Researcher: The target is excisionase from Inoviridae sp., possibly a single domain of it: MYSFHAYKLMADLLAVYGIDLPINPDRSTLHRWRASGRVPDDTFRLVYYYSRCVFQDYALDIDLRDVFDTCGFTTEGLC

The starting minibinder is: MSILKRAVRAFKKMRREAQEEFSKLSKEERKEVVEELKKEKKEFEERMEKLIKEEKEKEDSDEEIIKILKLLKKIGSVVYEHLIEVASQ

The two are predicted to dock like this:
Amino acid sequence: MYSFHAYKLMADLLAVYGIDLPINPDRSTLHRWRASGRVPDDTFRLVYYYSRCVFQDYALDIDLRDVFDTCGFTTEGLC
Amino acid sequence: MSILKRAVRAFKKMRREAQEEFSKLSKEERKEVVEELKKEKKEFEERMEKLIKEEKEKEDSDEEIIKILKLLKKIGSVVYEHLIEVASQ
Repeated sequence: MYSFHAYKLMADLLAVYGIDLPINPDRSTLHRWRASGRVPDDTFRLVYYYSRCVFQDYALDIDLRDVFDTCGFTTEGLC
Repeated sequence: MSILKRAVRAFKKMRREAQEEFSKLSKEERKEVVEELKKEKKEFEERMEKLIKEEKEKEDSDEEIIKILKLLKKIGSVVYEHLIEVASQ
């Protein structure tokens, strides 16, 4: 299980470039994730690898794993 | 090294130094630190908004710089949120 706040950070960073997430969870799903503070592993990994590809396409010199570590989010299970 | 990468390194250094200091503080002292961190977070966000606004207002404004500043504001705000959470424990 991964942090909802790390998921939201990725959404916010992509939004700087006008790019939507690769998923569109409904309101009740988002509410459950926000309330629990957790996002399912498969969903989080999908968004993570998508975000990494987007940042690579924009030639951003940034490692999302390093960003997560700096922000206090787990990087376990992420490549 | 890019501006973005240097700024992330600076945030990482700030987080490490702050967490080391937290380990030396009593619960009462931590309450004061939490309020100071909230103030610092607000000041940081205001400085970032000012920089973004100044760049947008330039005759030759650079959209890439604006995007980098927005990224830095988001990352820094989350770093402060993490520090506040840690200090609150």

Modeller: All structures and changes in binding here are predictions, not measurements.

Researcher: The first candidate is K74N/H82G. Binder Lys74 packs on target Asp12 and Leu13 and forms a salt bridge with that aspartate, while His82 rests on target Cys71 and Gly72. Does the pair improve, impair or maintain binding?

Modeller: It likely impairs it severely. Asn74 only grazes the target and Gly82 has no lasting contact, although binder Lys12 gains packing on target Thr70. Shortening both side chains probably leaves too little of helix 3 against the surface.

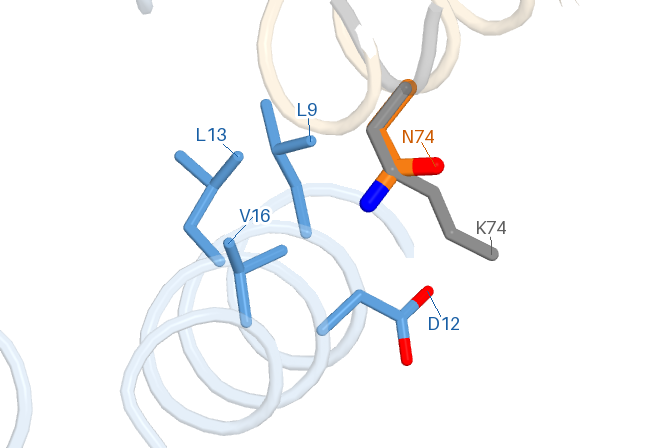
K74N beside target Leu9, Asp12, Leu13 and Val16, with the old side chain gray, the new one orange and target residues blue. These views use one predicted model apiece and draw its polar contacts as dashes; the text goes by what most predictions agree on, which may be fewer bonds.

Researcher: Binder Arg15 hydrogen-bonds to the backbone of target Thr70, and Lys70 lies against target Val16. Is R15W/K70V expected to increase affinity?

Modeller: No, a large decrease is expected, and no reliable bound arrangement emerges. Tryptophan may be too bulky, or valine too short to reach Val16; the two effects can't be separated.

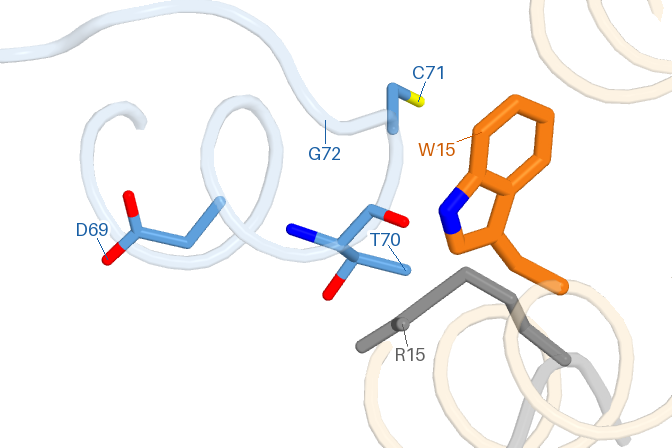
R15W near target Asp69, Thr70, Cys71 and Gly72.

Researcher: Binder Phe11 just brushes target Thr70, and Lys74 pairs with target Asp12. Does F11E/K74L undermine what the parent does well?

Modeller: Yes, predicted binding falls sharply, with no dependable placement. Glutamate brings negative charge toward an acidic surface, and removing phenylalanine could weaken the binder's own core, so Leu74 need not be responsible.

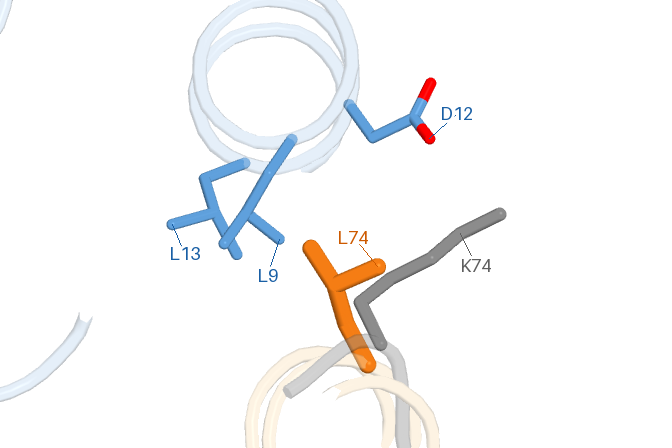
K74L laid onto the parent's pose, with target Leu9, Asp12 and Leu13.

Researcher: Binder Val78 packs on target Cys71 and Phe73, and His82 on Cys71 and Gly72. How would you estimate the effect of V78Y/H82N?

Modeller: It likely improves binding, and this candidate becomes the parent. Tyr78 keeps valine's contacts, packs on target Lys8 and Leu9, and hydrogen-bonds to their backbones and to target Asp12. Asn82 still touches Cys71. Binder Lys74 loses its salt bridge, while Leu71 gains target Leu60. Tyrosine's long ring and hydroxyl plausibly suit this partly polar site, though neither substitution is tested alone.

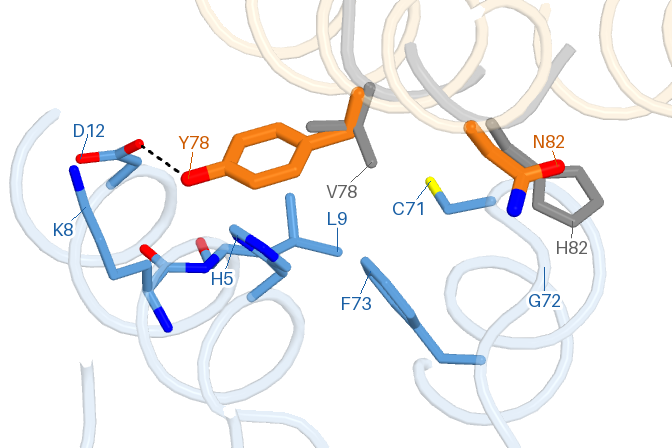
V78Y/H82N with target His5, Lys8, Leu9, Asp12, Cys71, Gly72 and Phe73.

Researcher: Binder Arg15 now hydrogen-bonds to the backbones of target Asp69 and Thr70. Binder Leu71 sits against target Leu13, Val16, Tyr17 and Leu60. Should R15K/L71N raise affinity?

Modeller: No, a steep drop is expected, and the binder's position becomes uncertain. Lysine preserves the charge, so I mainly suspect asparagine, whose polar amide is a poor match for that hydrophobic patch.

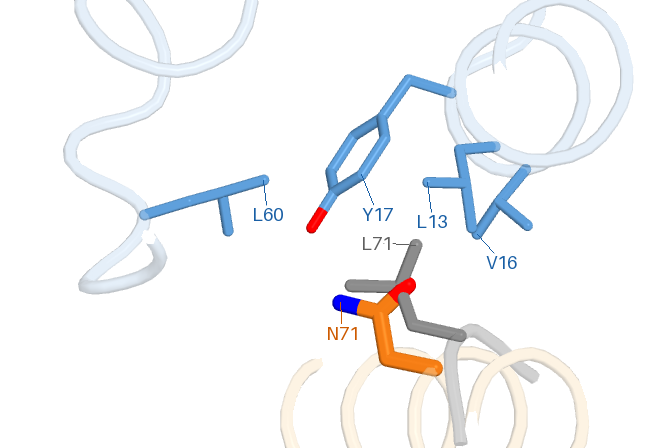
L71N overlaid on the parent's pose, with target Leu13, Val16, Tyr17 and Leu60.

Researcher: E64Y/L71H replaces the same leucine, along with binder Glu64, which scarcely reaches target Tyr17. Does it undermine the parent's interface?

Modeller: Yes, severely in the prediction, which yields no convincing complex. Histidine is more polar and rigid than leucine and may fit the patch badly, though Tyr64 could also contribute.

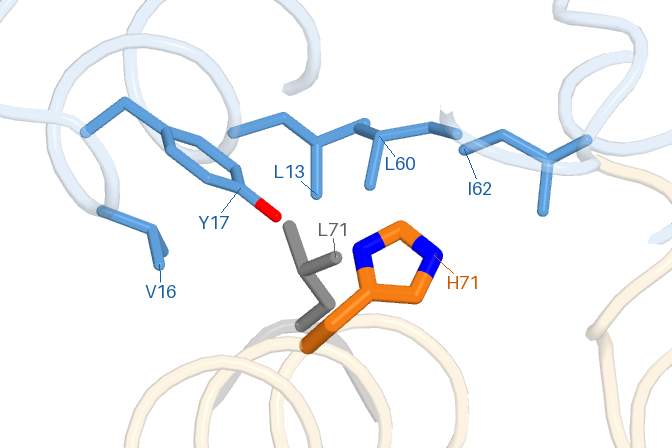
L71H placed on the parent's pose, with target Leu13, Val16, Tyr17, Leu60 and Ile62.

Researcher: Binder Leu4 packs on target Ile62, and Arg15 has its two backbone hydrogen bonds. Is L4M/R15A likely to improve, impair or maintain binding?

Modeller: It likely maintains it, so the parent stays. Met4 still packs on Ile62, while Ala15 only skims target Thr70. Binder Ser2 and Lys5 pick up target Asp61, and binder Val8 trades Thr70 for Asp66. Arginine's hydrogen bonds appear dispensable here, perhaps offset by these contacts.

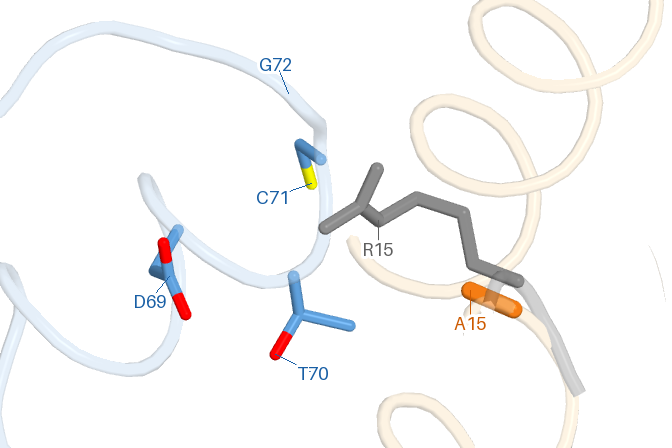
R15A beside target Asp69, Thr70, Cys71 and Gly72.

Researcher: Binder Arg47, on helix 2, has no steady target contact. Lys74 packs on target Asp12, and Tyr78 spans target Lys8, Leu9, Asp12, Cys71 and Phe73. Is an affinity gain expected from R47V/K74I/Y78A?

Modeller: No, a large loss is expected. The binder shifts: Ile74 meets target Phe68, Ala78 keeps only Phe73, and binder Arg15 loses its backbone bonds. Val47 remains away from the target. Removing tyrosine's ring and hydroxyl probably frees the helix to move.

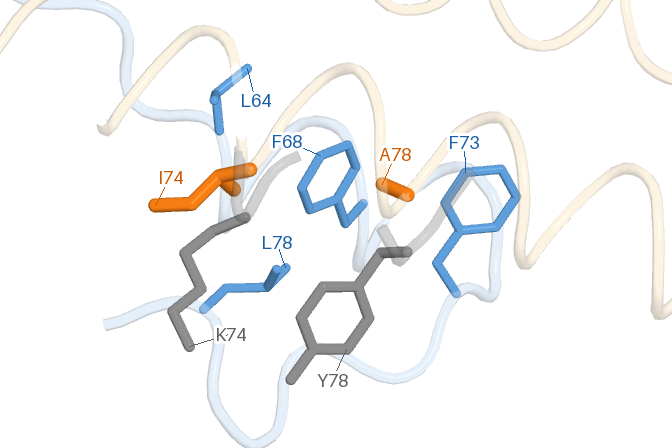
Y78A and K74I with target Leu64, Phe68, Phe73 and Leu78, the old binder laid onto the new pose.

Researcher: K70A/K74A/Y78L changes that tyrosine and the binder lysines touching target Val16 and Asp12. Does it undermine the parent's strengths?

Modeller: Yes, modelled binding is far weaker, with no trustworthy docked position. Leucine can't supply tyrosine's hydrogen bonds, and the alanines probably strip packing from the same helix.

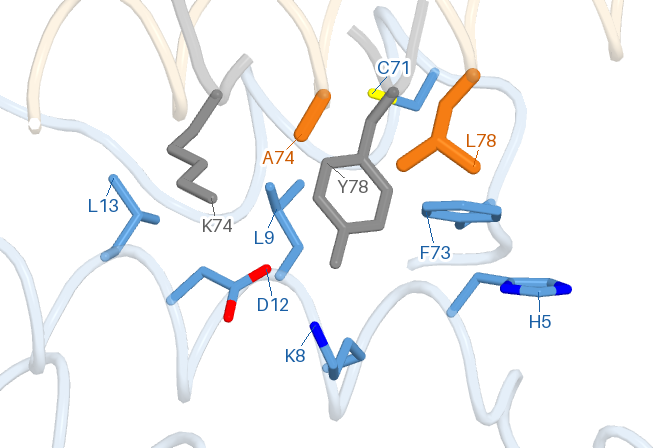
Y78L and K74A with target His5, Lys8, Leu9, Asp12, Leu13, Cys71 and Phe73.

Researcher: Binder Lys12 forms salt bridges with target Asp66 and Asp69, Leu71 covers the hydrophobic patch, and Val79 packs on target Thr70 and Cys71. What is your estimate for K12T/L71F/V79Q?

Modeller: It likely impairs binding greatly, and the placement is unreliable. Threonine can't form those salt bridges, phenylalanine may crowd the patch, and glutamine makes a nonpolar contact polar. Any of these could matter.

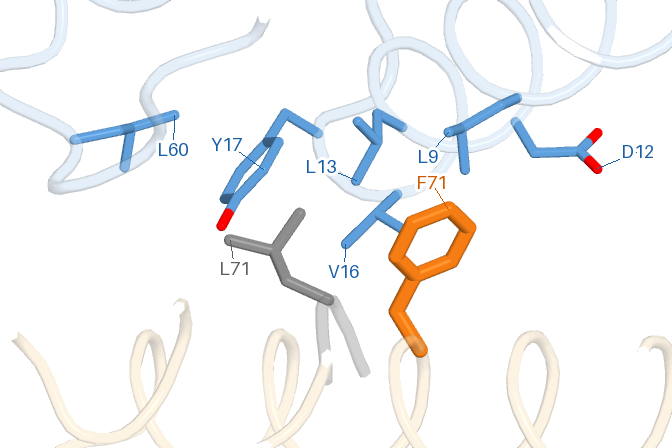
L71F with target Leu9, Asp12, Leu13, Val16, Tyr17 and Leu60.

Researcher: Binder Lys5 now only brushes target Asp61, and Lys70 rests on target Val16. Would you expect higher affinity from K5M/K70G?

Modeller: No, I'd expect much lower affinity. Met5 packs on target Ile62, Asp63, Asp66 and Val67, but Gly70 loses contact and the binder moves. Binder Leu4 leaves Ile62, and Leu71 leaves target Tyr17 and Leu60. Glycine may loosen helix 3, or methionine's new contacts may displace established ones.

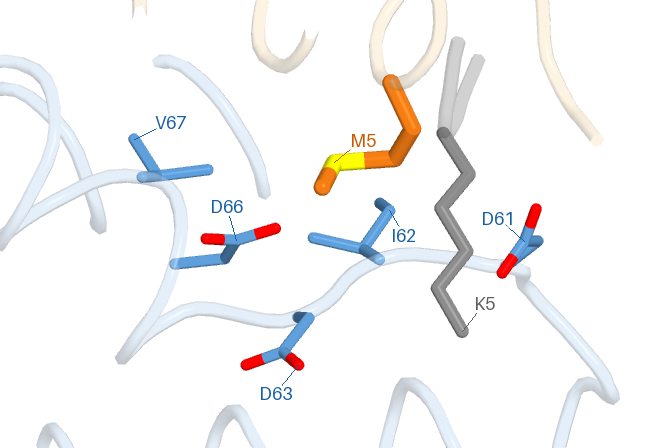
K5M with target Asp61, Ile62, Asp63, Asp66 and Val67.

Researcher: Binder Phe11 grazes target Thr70, near Arg15's backbone bonds. Does F11T/R15H undercut the parent?

Modeller: Yes, heavily, according to the prediction. Thr11 packs on Thr70, His15 makes only glancing contacts, and the binder shifts, breaking Tyr78's hydrogen bond to target Leu9. Since alanine is tolerated at 15, arginine's loss seems an insufficient explanation. Phe11 may help support the fold.

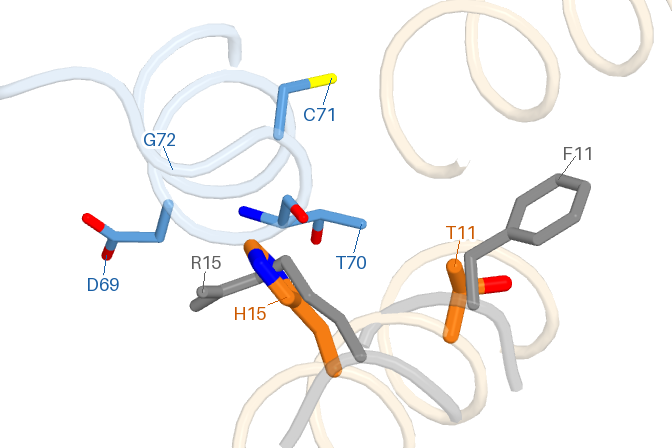
R15H and F11T with target Asp69, Thr70, Cys71 and Gly72.

Researcher: K12N/Y78I replaces the binder lysine bridging target Asp66 and Asp69, and the tyrosine bonded to target Lys8, Leu9 and Asp12. Is binding likely to improve, suffer or hold?

Modeller: It likely suffers badly, and no clear binding mode emerges. Asparagine has no charge and isoleucine no hydroxyl, so polar anchors on two helices probably go together.

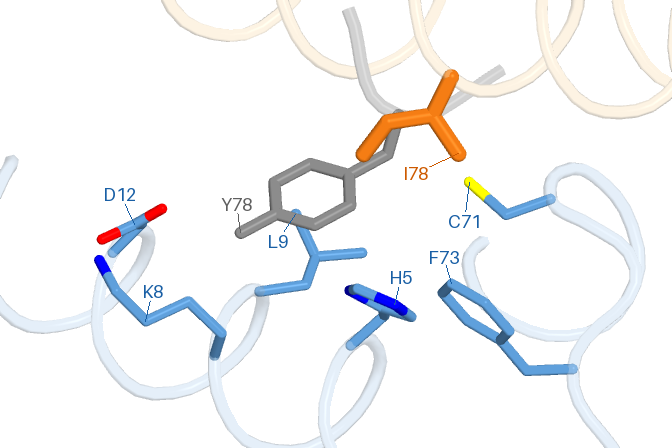
Y78I with target His5, Lys8, Leu9, Asp12, Cys71 and Phe73.

Researcher: Binder Ser2 lightly touches target Asp61, Lys12 pairs with the two aspartates, and Leu71 lies on the hydrophobic patch. Is S2E/K12E/L71D expected to increase affinity?

Modeller: No, a major decrease is expected, without a credible bound position. Both glutamates would face target aspartates and probably be repelled, while Asp71 would bury a charge among nonpolar side chains.

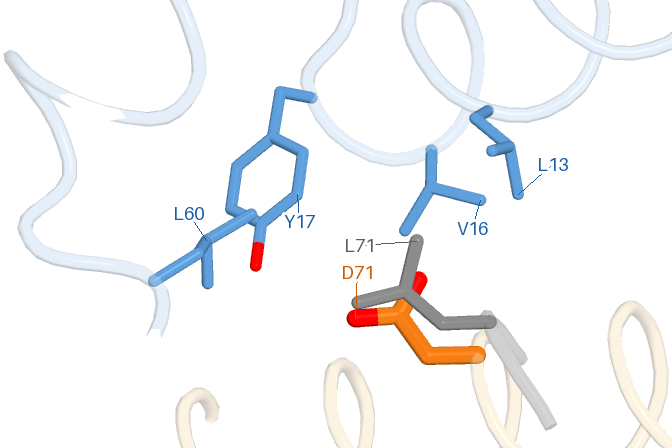
L71D superimposed on the parent's pose, with target Leu13, Val16, Tyr17 and Leu60.

Researcher: Besides its salt bridges, binder Lys12 packs on target Thr70, while Lys67 lies against target Val16 and Tyr17. Does K12R/K67R undermine what the parent does well?

Modeller: No, it is predicted to build on it, and becomes the parent. Both arginines keep the lysines' partners, so the contacts alone don't explain the gain. Arginine's broad, flat charged group may engage the aspartates or the tyrosine ring better.

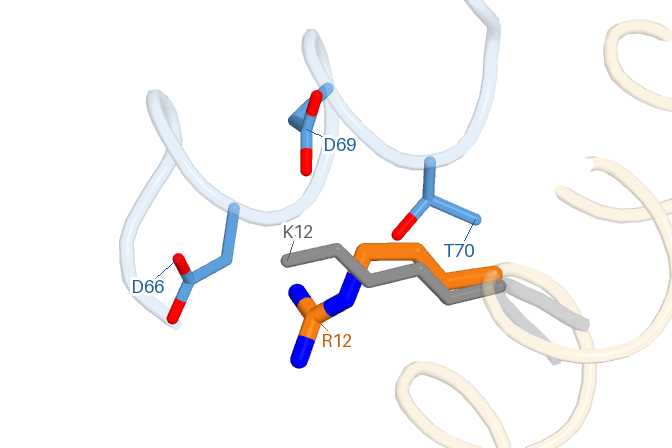
K12R with target Asp66, Asp69 and Thr70.

Researcher: Binder Met1 and Glu63 have no lasting target contact, and Lys74 packs on target Asp12. Does M1E/E63L/K74I improve, impair or maintain binding?

Modeller: It likely improves it and is carried forward. Ile74 packs on target Asp12 and Leu13, while Glu1 and Leu63 stay out of contact. Binder Val8 gains target Ile62, and Tyr78 loses its bond to target Lys8's backbone. With lysine's salt bridge already gone, nonpolar packing may serve better, though the other substitutions could contribute. The earlier Ile74 candidate lacks Tyr78, which may explain its different result.

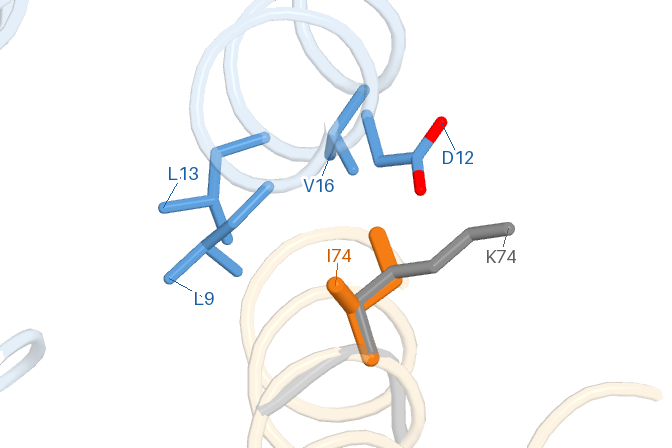
K74I with target Leu9, Asp12, Leu13 and Val16.

Researcher: Which design is best overall?

Modeller: That last candidate, combining V78Y/H82N, K12R/K67R and M1E/E63L/K74I. Its modelled interface is confident, and it is predicted to bind far better than the start: ESILKRAVRAFRKMRREAQEEFSKLSKEERKEVVEELKKEKKEFEERMEKLIKEEKEKEDSDLEIIRILKLLKIIGSYVYENLIEVASQ

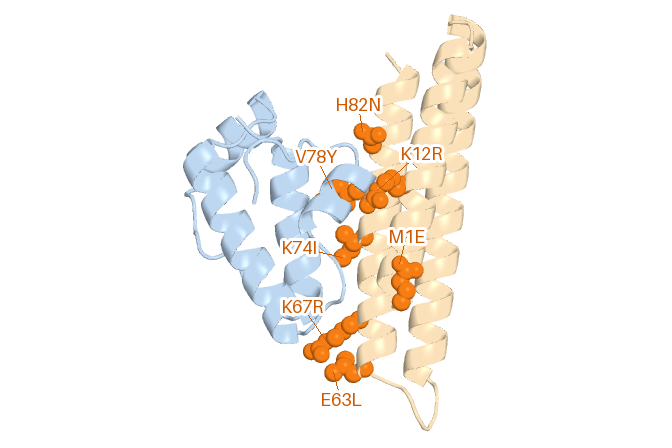
The final complex, target pale blue and binder pale orange, with side chains that differ from the start as orange spheres.

Researcher: What does this target want from a binder?

Modeller: On helix 3, the predictions favor leucine at 71 against target Leu13, Val16, Tyr17 and Leu60, and tyrosine at 78, packing on target Leu9, Cys71 and Phe73 while hydrogen-bonding to Asp12 and Leu9's backbone. Long side chains at 67 and 70 cover target Val16, and binder Ile74, Ile75 and Val79 extend the nonpolar face.

On helix 1, they favor positive charge facing target Asp66 and Asp69, supplied by binder Arg12 and Arg16, and a nonpolar residue at 4 against target Ile62. Binder Arg15 reaches the target's backbone but seems less essential.

They disfavor acids facing the aspartates, polar or bulkier residues at 71, aliphatic replacements for Tyr78, glycine along helix 3's binding face, and replacing Phe11. Because every candidate combines substitutions, these individual preferences remain inferences.